Fitting a Minibinder to the Helices of MobC

How can a small protein cover a row of greasy side chains while accommodating the charges at its edge? That is the problem posed by this site on MobC, a plasmid mobilization relaxosome protein from Streptomyces, where helices rich in leucine and alanine flank an acidic loop. All structures and binding effects here are computed, not measured, and may be mistaken.

Target: MNDEEFMQVQARAIALGISVPRTLVEAAIGVPPLTRRERDVLHQELTGLKFLLGNLTNNVNQIARALNSDADVPTRQIRAVLERAAAAAARVEALAEEYRAS

Starting binder: SAFEEALQNAAEKLAPYIDRRVDKKGISPEIAESLKASVKDIMENAPTPLEKLMQLAEVFEELQKQ

Modelled complex:
């Protein structure tokens, strides 16, 4: 890497708020050039979606156990799972809209 | 994914549950076979895990109307 190329990588690292080695890794694997703030927001949103999906999974597993034990499954338990699924879909749509318009 | 695994597990428990409702609630064996076929079709063909969840819930609601 020549001096001009290294200066360009340094400038990019400073603008993104990350190290030079990190900048090179992101360029090599094709990570989009998001600012540090934008990456933090995306990470926070994806973390929230992960927890929401985990809660849906737990609720579906609870229903499966009730079905297996021949217990009556209340309709409100099914509706609660569907409401959480709708919330997950809404968060996915909001995240997609935020990052579609650049 | 864990959610897809949970859906598969619930679908597997739903088919024997439907069979027990024939015996315990007197629902038509023909309706029970139709509902079990729907569960299989949903798990094989619905395009997303969330769509699978919504369609399985519809099968369960139909079962409860019987």
């Amino acid at each position: 890497m020549n001096d001009e190329e290294f200066m360009q990588v340094q400038a990019r690292a400073i603008a993104l708020g990350i190290s030079v080695p990190r900048t090179l890794v992101e360029a090599a694997i094709g990570v989009p050039p998001l600012t540090r703030r934008e990456r933090d927001v995306l990470h926070q949103e994806l973390t929230g979606l992960k927890f929401l999906l985990g809660n849906l999974t737990n609720n579906v597993n609870q229903i499966a156990r009730a079905l297996n034990s021949d217990a009556d499954v209340p309709t409100r338990q099914i509706r609660a799972v569907l409401e959480r699924a709708a919330a997950a879909a809404a968060r996915v749509e909001a995240l997609a809209e935020e990052y579609r318009a650049s | 994914s864990a959610f897809e695994e949970a859906l598969q597990n619930a679908a597997e428990k739903l088919a024997p549950y439907i069979d027990r409702r024939v015996d315990k609630k007197g629902i038509s064996p023909e309706i029970a076979e139709s509902l079990k076929a729907s569960v299989k079709d949903i798990m094989e063909n619905a395009p997303t895990p969330l769509e699978k969840l919504m369609q399985l819930a519809e099968v369960f609601e139909e079962l409860q109307k019987q």

Every substitution is in the 66-residue binder, and each trial modifies the running best and is compared with it.

Problem 1. What happens when Ala6 to Gly and Lys13 to Phe are combined in helix 1?

Solution. The design ranks far worse and is dropped. Ala6 originally rests on target Val60, and Lys13 on target Ala64 and Asn68, but the variant has no reliable pose. Glycine removes a methyl group and can loosen a helix, while phenylalanine replaces a flexible, charged chain with a rigid ring. Either could be responsible.

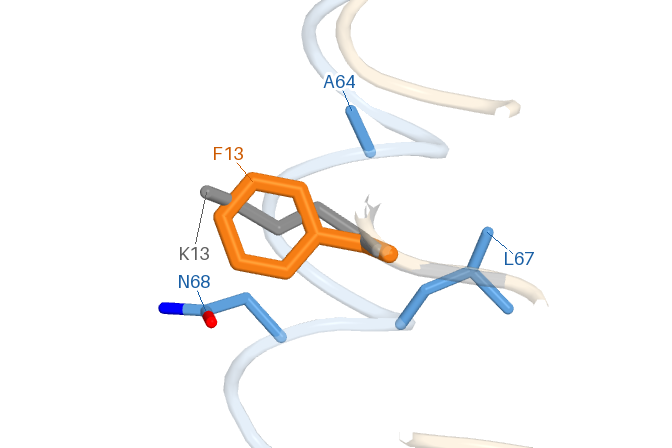
Lys13 to Phe overlaid on the earlier pose, with the old side chain gray, the new one orange and target Ala64, Leu67 and Asn68 blue. Each close-up shows one of several predicted models, with close polar atoms joined by dashes; the discussion ignores those that don't recur across predictions.

Problem 2. How does Tyr17 to Lys, in helix 1, fare?

Solution. Predicted binding is greatly reduced, so tyrosine stays. Its ring lies against target Leu67, and with lysine the binder cannot be placed confidently. A slender chain probably covers that leucine poorly.

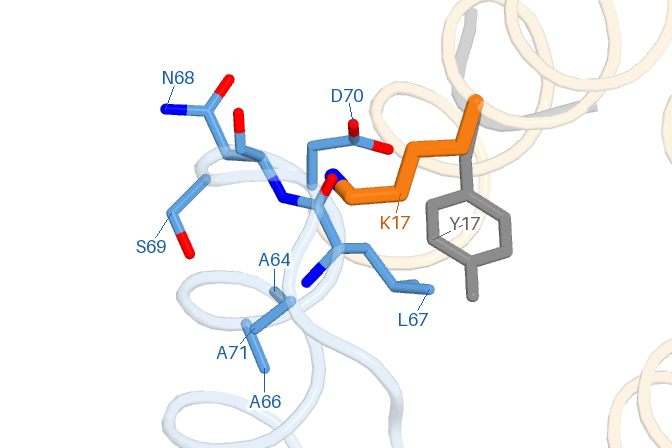
Tyr17 to Lys overlaid on the earlier pose, near target Leu67 and Asp70.

Problem 3. What follows from Phe3 to Leu in helix 1 with Gln64 to Lys in helix 3?

Solution. The modelled interface improves, and both substitutions enter the running best. Leu3 keeps phenylalanine's contact with target Leu56. Where Gln64 only grazed target Val73, Lys64 hydrogen-bonds to its backbone and forms a salt bridge with target Asp72, which binder Arg21 relinquishes. Binder Leu53 also gains target Val60 and Ala85, and binder Phe60 reaches target Leu67. A positive charge plausibly suits the acidic loop, though neither substitution is tested alone.

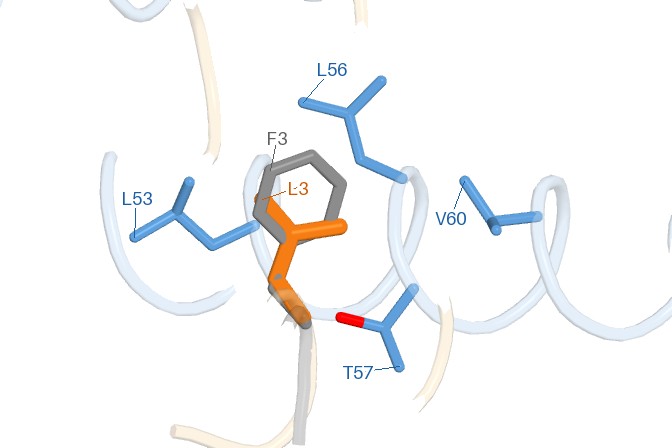
Phe3 to Leu beside target Leu53, Leu56, Thr57 and Val60.

Problem 4. What about Leu14 to Ser in helix 1 with Ala57 to Arg in helix 3?

Solution. The pair ranks far worse and is discarded. Small, polar Ser14 largely gives up leucine's contact with target Leu67. Arg57 trades alanine's packing against target Leu82 for a salt bridge with target Glu83. The binder shifts, and Arg20 loses its bridge to target Asp70. The new charge pair apparently cannot offset the losses.

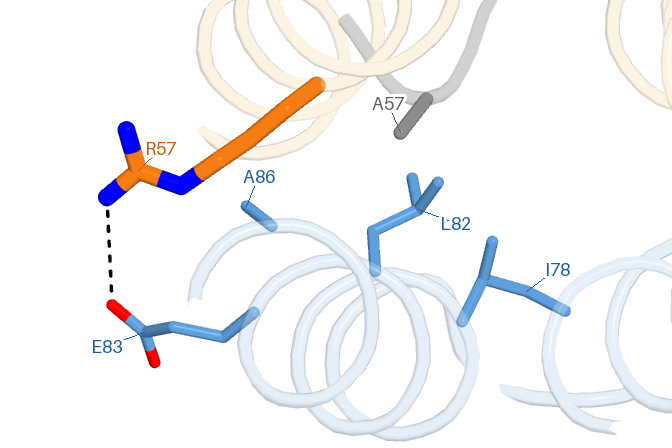
Ala57 to Arg among target Ile78, Leu82, Glu83 and Ala86.

Problem 5. How does Tyr17 to Lys fare now that the binder carries Leu3 and Lys64?

Solution. It is again predicted to be very harmful and is rejected. Tyrosine here touches target Asp70 as well as Leu67, yet lysine yields no dependable pose despite that nearby negative charge.

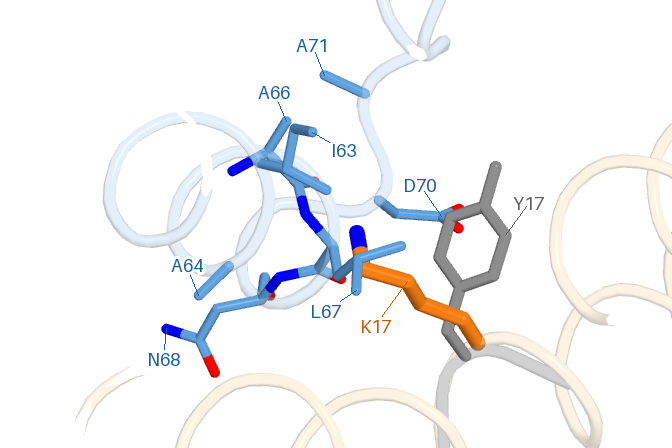
Tyr17 to Lys overlaid on the earlier pose, near target Ile63, Leu67 and Asp70.

Problem 6. What does Tyr17 to Arg do?

Solution. The modelled interface deteriorates sharply, and tyrosine remains. No credible pose replaces the packing against target Leu67 and Asp70. Long, positively charged chains seem to be poor stand-ins for this ring.

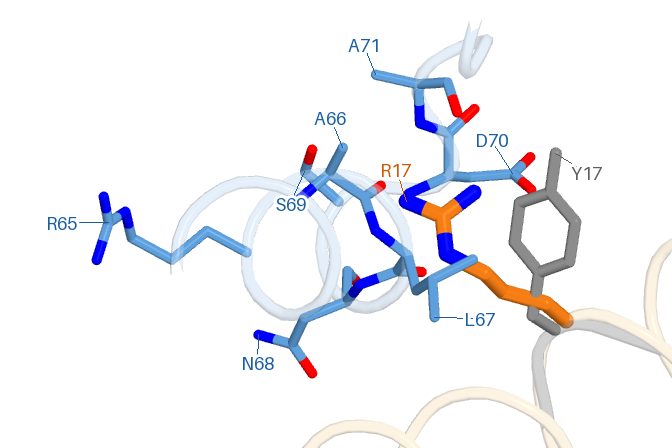
Tyr17 to Arg overlaid on the earlier pose, near target Leu67, Asn68 and Asp70.

Problem 7. What is the effect of Ala2 to Phe, at the start of helix 1?

Solution. It ranks far worse and is left behind. Ala2 only brushes target Thr57, and the variant's placement is uncertain. So light a contact does not explain the loss.

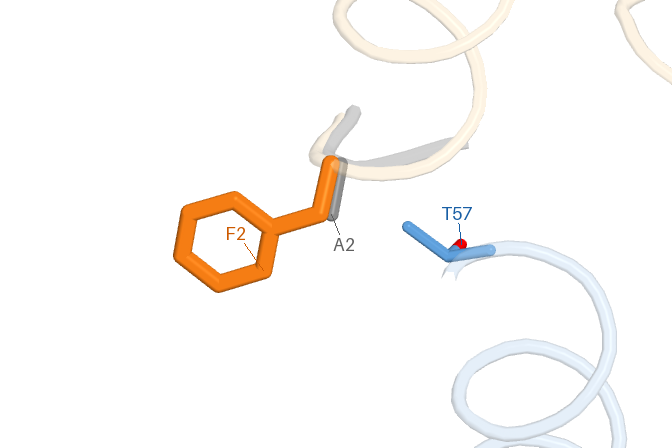
Ala2 to Phe beside target Thr57.

Problem 8. And Asn9 to Ser, also in helix 1?

Solution. Predicted binding is much reduced, so Asn9 stays. It makes only glancing contact with target Asn61 and Ala64, yet the smaller serine leaves no trustworthy pose. The contacts offer no clear reason.

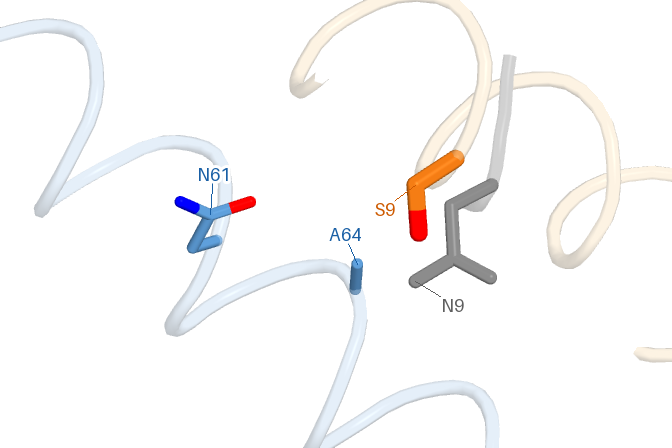
Asn9 to Ser near target Asn61 and Ala64.

Problem 9. How do Leu3 to Val in helix 1 and Phe60 to Tyr in helix 3 fare together?

Solution. They are predicted to be very harmful, and neither is kept. Beforehand, Leu3 meets target Leu56, and Phe60 meets target Leu67, Val73 and Ile78. Afterwards the pose is unreliable. Valine is shorter and less suited to helices, and tyrosine adds a hydroxyl, but their effects cannot be separated here.

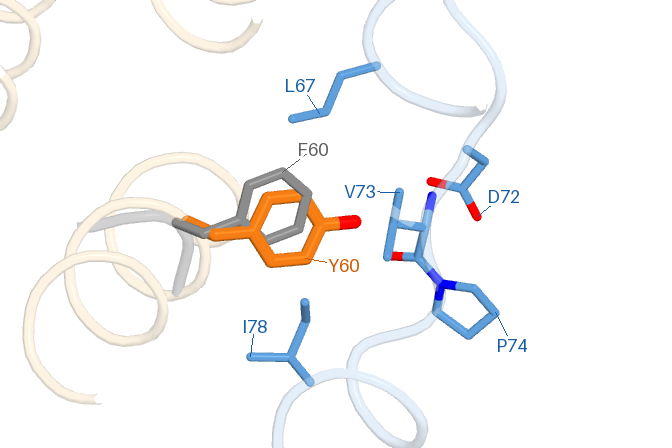
Phe60 to Tyr overlaid on the earlier pose, near target Leu67, Val73 and Ile78.

Problem 10. What does Lys13 to Phe do on its own?

Solution. The design ranks far worse, and lysine is retained. Its packing against target Ala64 and Asn68 gives way to an uncertain pose, this time without Gly6. A rigid ring may fit badly against this partly polar patch.

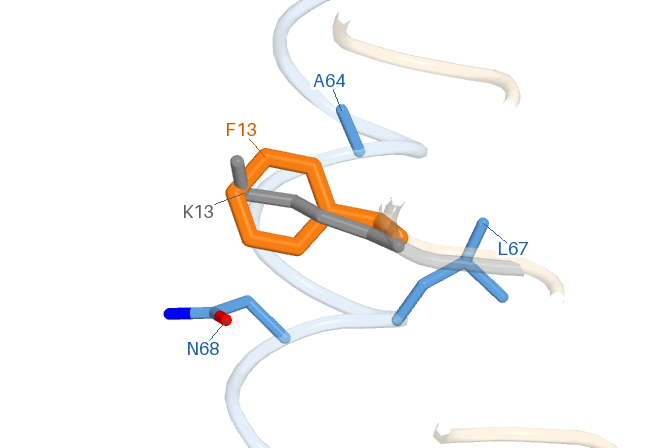
Lys13 to Phe overlaid on the earlier pose, beside target Ala64, Leu67 and Asn68.

Problem 11. What comes of Met54 to Gln, in helix 3?

Solution. The modelled interface deteriorates badly, so methionine stays. It lies on target Leu82 and Ala85, whereas glutamine gives no convincing pose. Although similar in length, glutamine ends in an amide that these nonpolar side chains probably cannot satisfy.

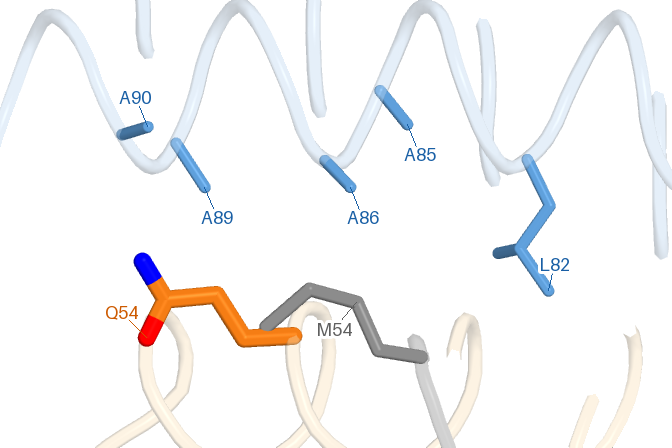
Met54 to Gln near target Leu82, Ala85 and Ala86.

Problem 12. What about Lys13 to Arg in helix 1 with Met54 to Leu in helix 3?

Solution. Predicted binding is greatly reduced, and both are dropped. Arg13 keeps lysine's contacts, adds target Leu67 and hydrogen-bonds to the backbone of target Ala64. Leu54 holds target Ala85 but loses Leu82. Binder Tyr17 also leaves target Asp70, and binder Leu53 leaves target Val60. Lost packing may outweigh the new bond, though either substitution could be the cause.

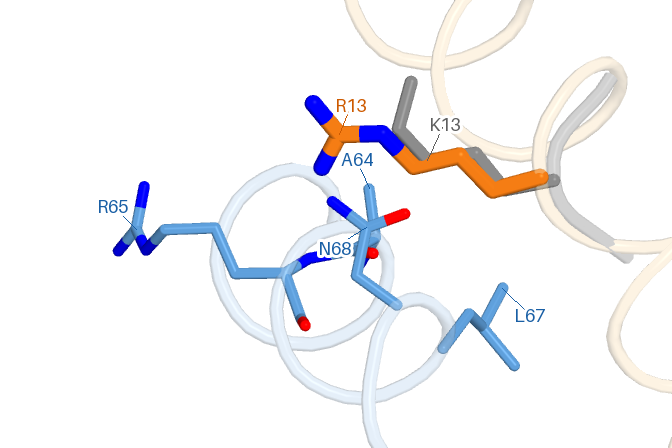
Lys13 to Arg beside target Ala64, Leu67 and Asn68.

Problem 13. How does Tyr17 to His compare?

Solution. Predicted binding is essentially unchanged, and the running best keeps tyrosine. Histidine preserves the packing against target Leu67 and turns the contact with target Asp70 into a hydrogen bond. Set beside lysine and arginine, this suggests that an aromatic ring is what matters.

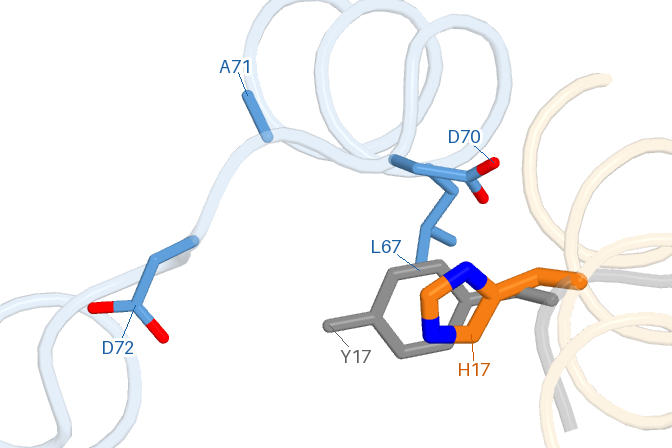
Tyr17 to His near target Leu67 and Asp70.

Problem 14. What does Ala57 to Phe do in helix 3?

Solution. It is predicted to be helpful and joins the running best. Alanine touches only target Leu82, while the ring also reaches Thr75, Ile78 and Arg79, probably filling spare room along that helix. Binder Leu53 gains target Leu56 and Leu82, and binder Thr48 meets target Gly17. In exchange, binder Leu3 leaves target Leu56, and binder Leu50 leaves target Ala88 and Ala89.

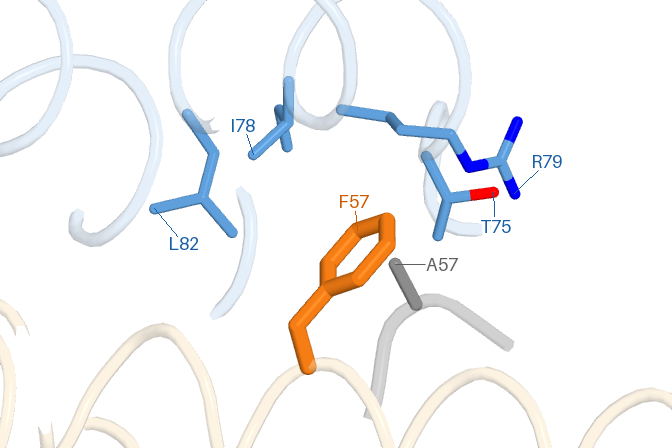
Ala57 to Phe among target Thr75, Ile78, Arg79 and Leu82.

Problem 15. What follows from Asn9 to Leu in helix 1 with Leu50 to Lys in helix 3?

Solution. The variant ranks far worse and is set aside. Asn9 had skimmed target Ala64 and Leu50 had rested on target Ala85, but no reliable pose remains. A charge against that nonpolar surface may be costly, although position 9 has already been sensitive on its own.

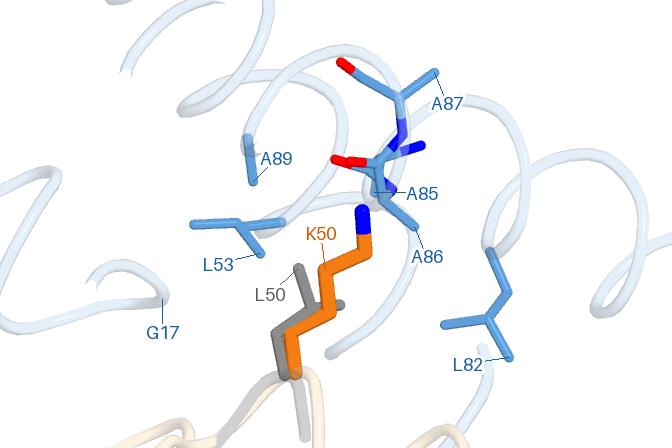
Leu50 to Lys overlaid on the earlier pose, near target Leu82, Ala85 and Ala89.

Problem 16. What is the effect of Leu50 to Met alone?

Solution. It is predicted to be very harmful, so leucine stays. Methionine keeps target Ala85 and adds Leu56, while binder Thr48 loses target Gly17. These modest changes do not readily explain so large a decline.

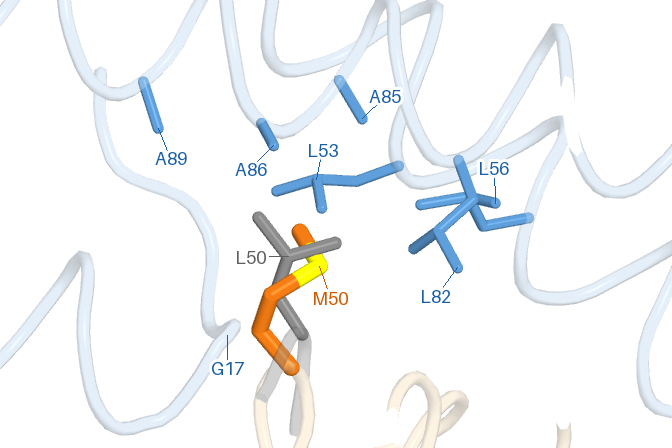
Leu50 to Met near target Gly17, Leu56 and Ala85.

Problem 17. How do Leu53 to Ala and Phe60 to Tyr, both in helix 3, fare together?

Solution. The modelled interface improves, and both are kept. Ala53 retains target Leu56 but gives up Val60 and Leu82. Tyr60 keeps phenylalanine's contacts with target Ile63 and Leu67 and adds Val73. Binder Leu3 regains target Leu56, while binder Thr48 loses target Gly17. Less bulk at position 53 may let the helices settle, but neither substitution is isolated. Compared with trial 9, Tyr60 appears acceptable given suitable neighbors.

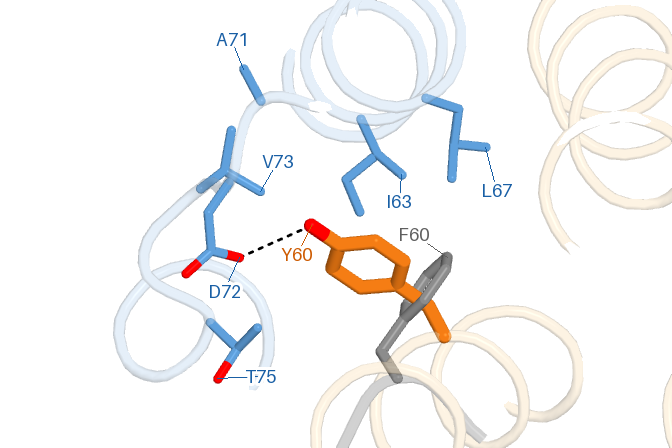
Phe60 to Tyr among target Ile63, Leu67 and Val73.

This design is the overall best. It carries Leu3, Ala53, Phe57, Tyr60 and Lys64, ranks far better than the start and has a confidently predicted interface.

Final binder: SALEEALQNAAEKLAPYIDRRVDKKGISPEIAESLKASVKDIMENAPTPLEKAMQLFEVYEELKKQ

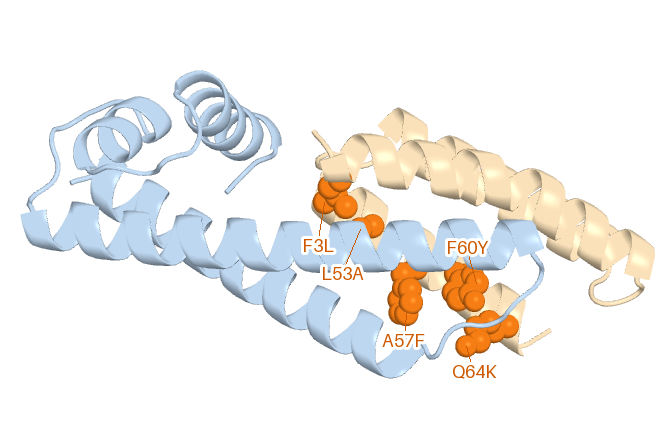
The final complex, with the target pale blue, the binder pale orange and side chains that differ from the start as orange spheres.

For this target, the predictions favor a nonpolar core with polar partners at its edge. On binder helix 1, Leu3, Ala6 and Leu7 cover target Leu56 and Val60, while flexible Lys13, Leu14 and a ring at position 17, tyrosine or histidine, surround target Leu67. Binder Arg20 hydrogen-bonds to that leucine's backbone.

On helix 3, they favor leucine at 50 against target Ala85, methionine at 54, and phenylalanine at 57 against target Ile78 and Leu82, with small Ala53 and aromatic Tyr60 supported as a pair. At the rim, binder Glu61 and Lys64 bridge to target Arg79 and Asp72.

The predictions argue against lysine or arginine at binder position 17, phenylalanine at 2 or 13, serine at 9, methionine at 50 and glutamine at 54, and against giving up nonpolar packing for an extra salt bridge or hydrogen bond.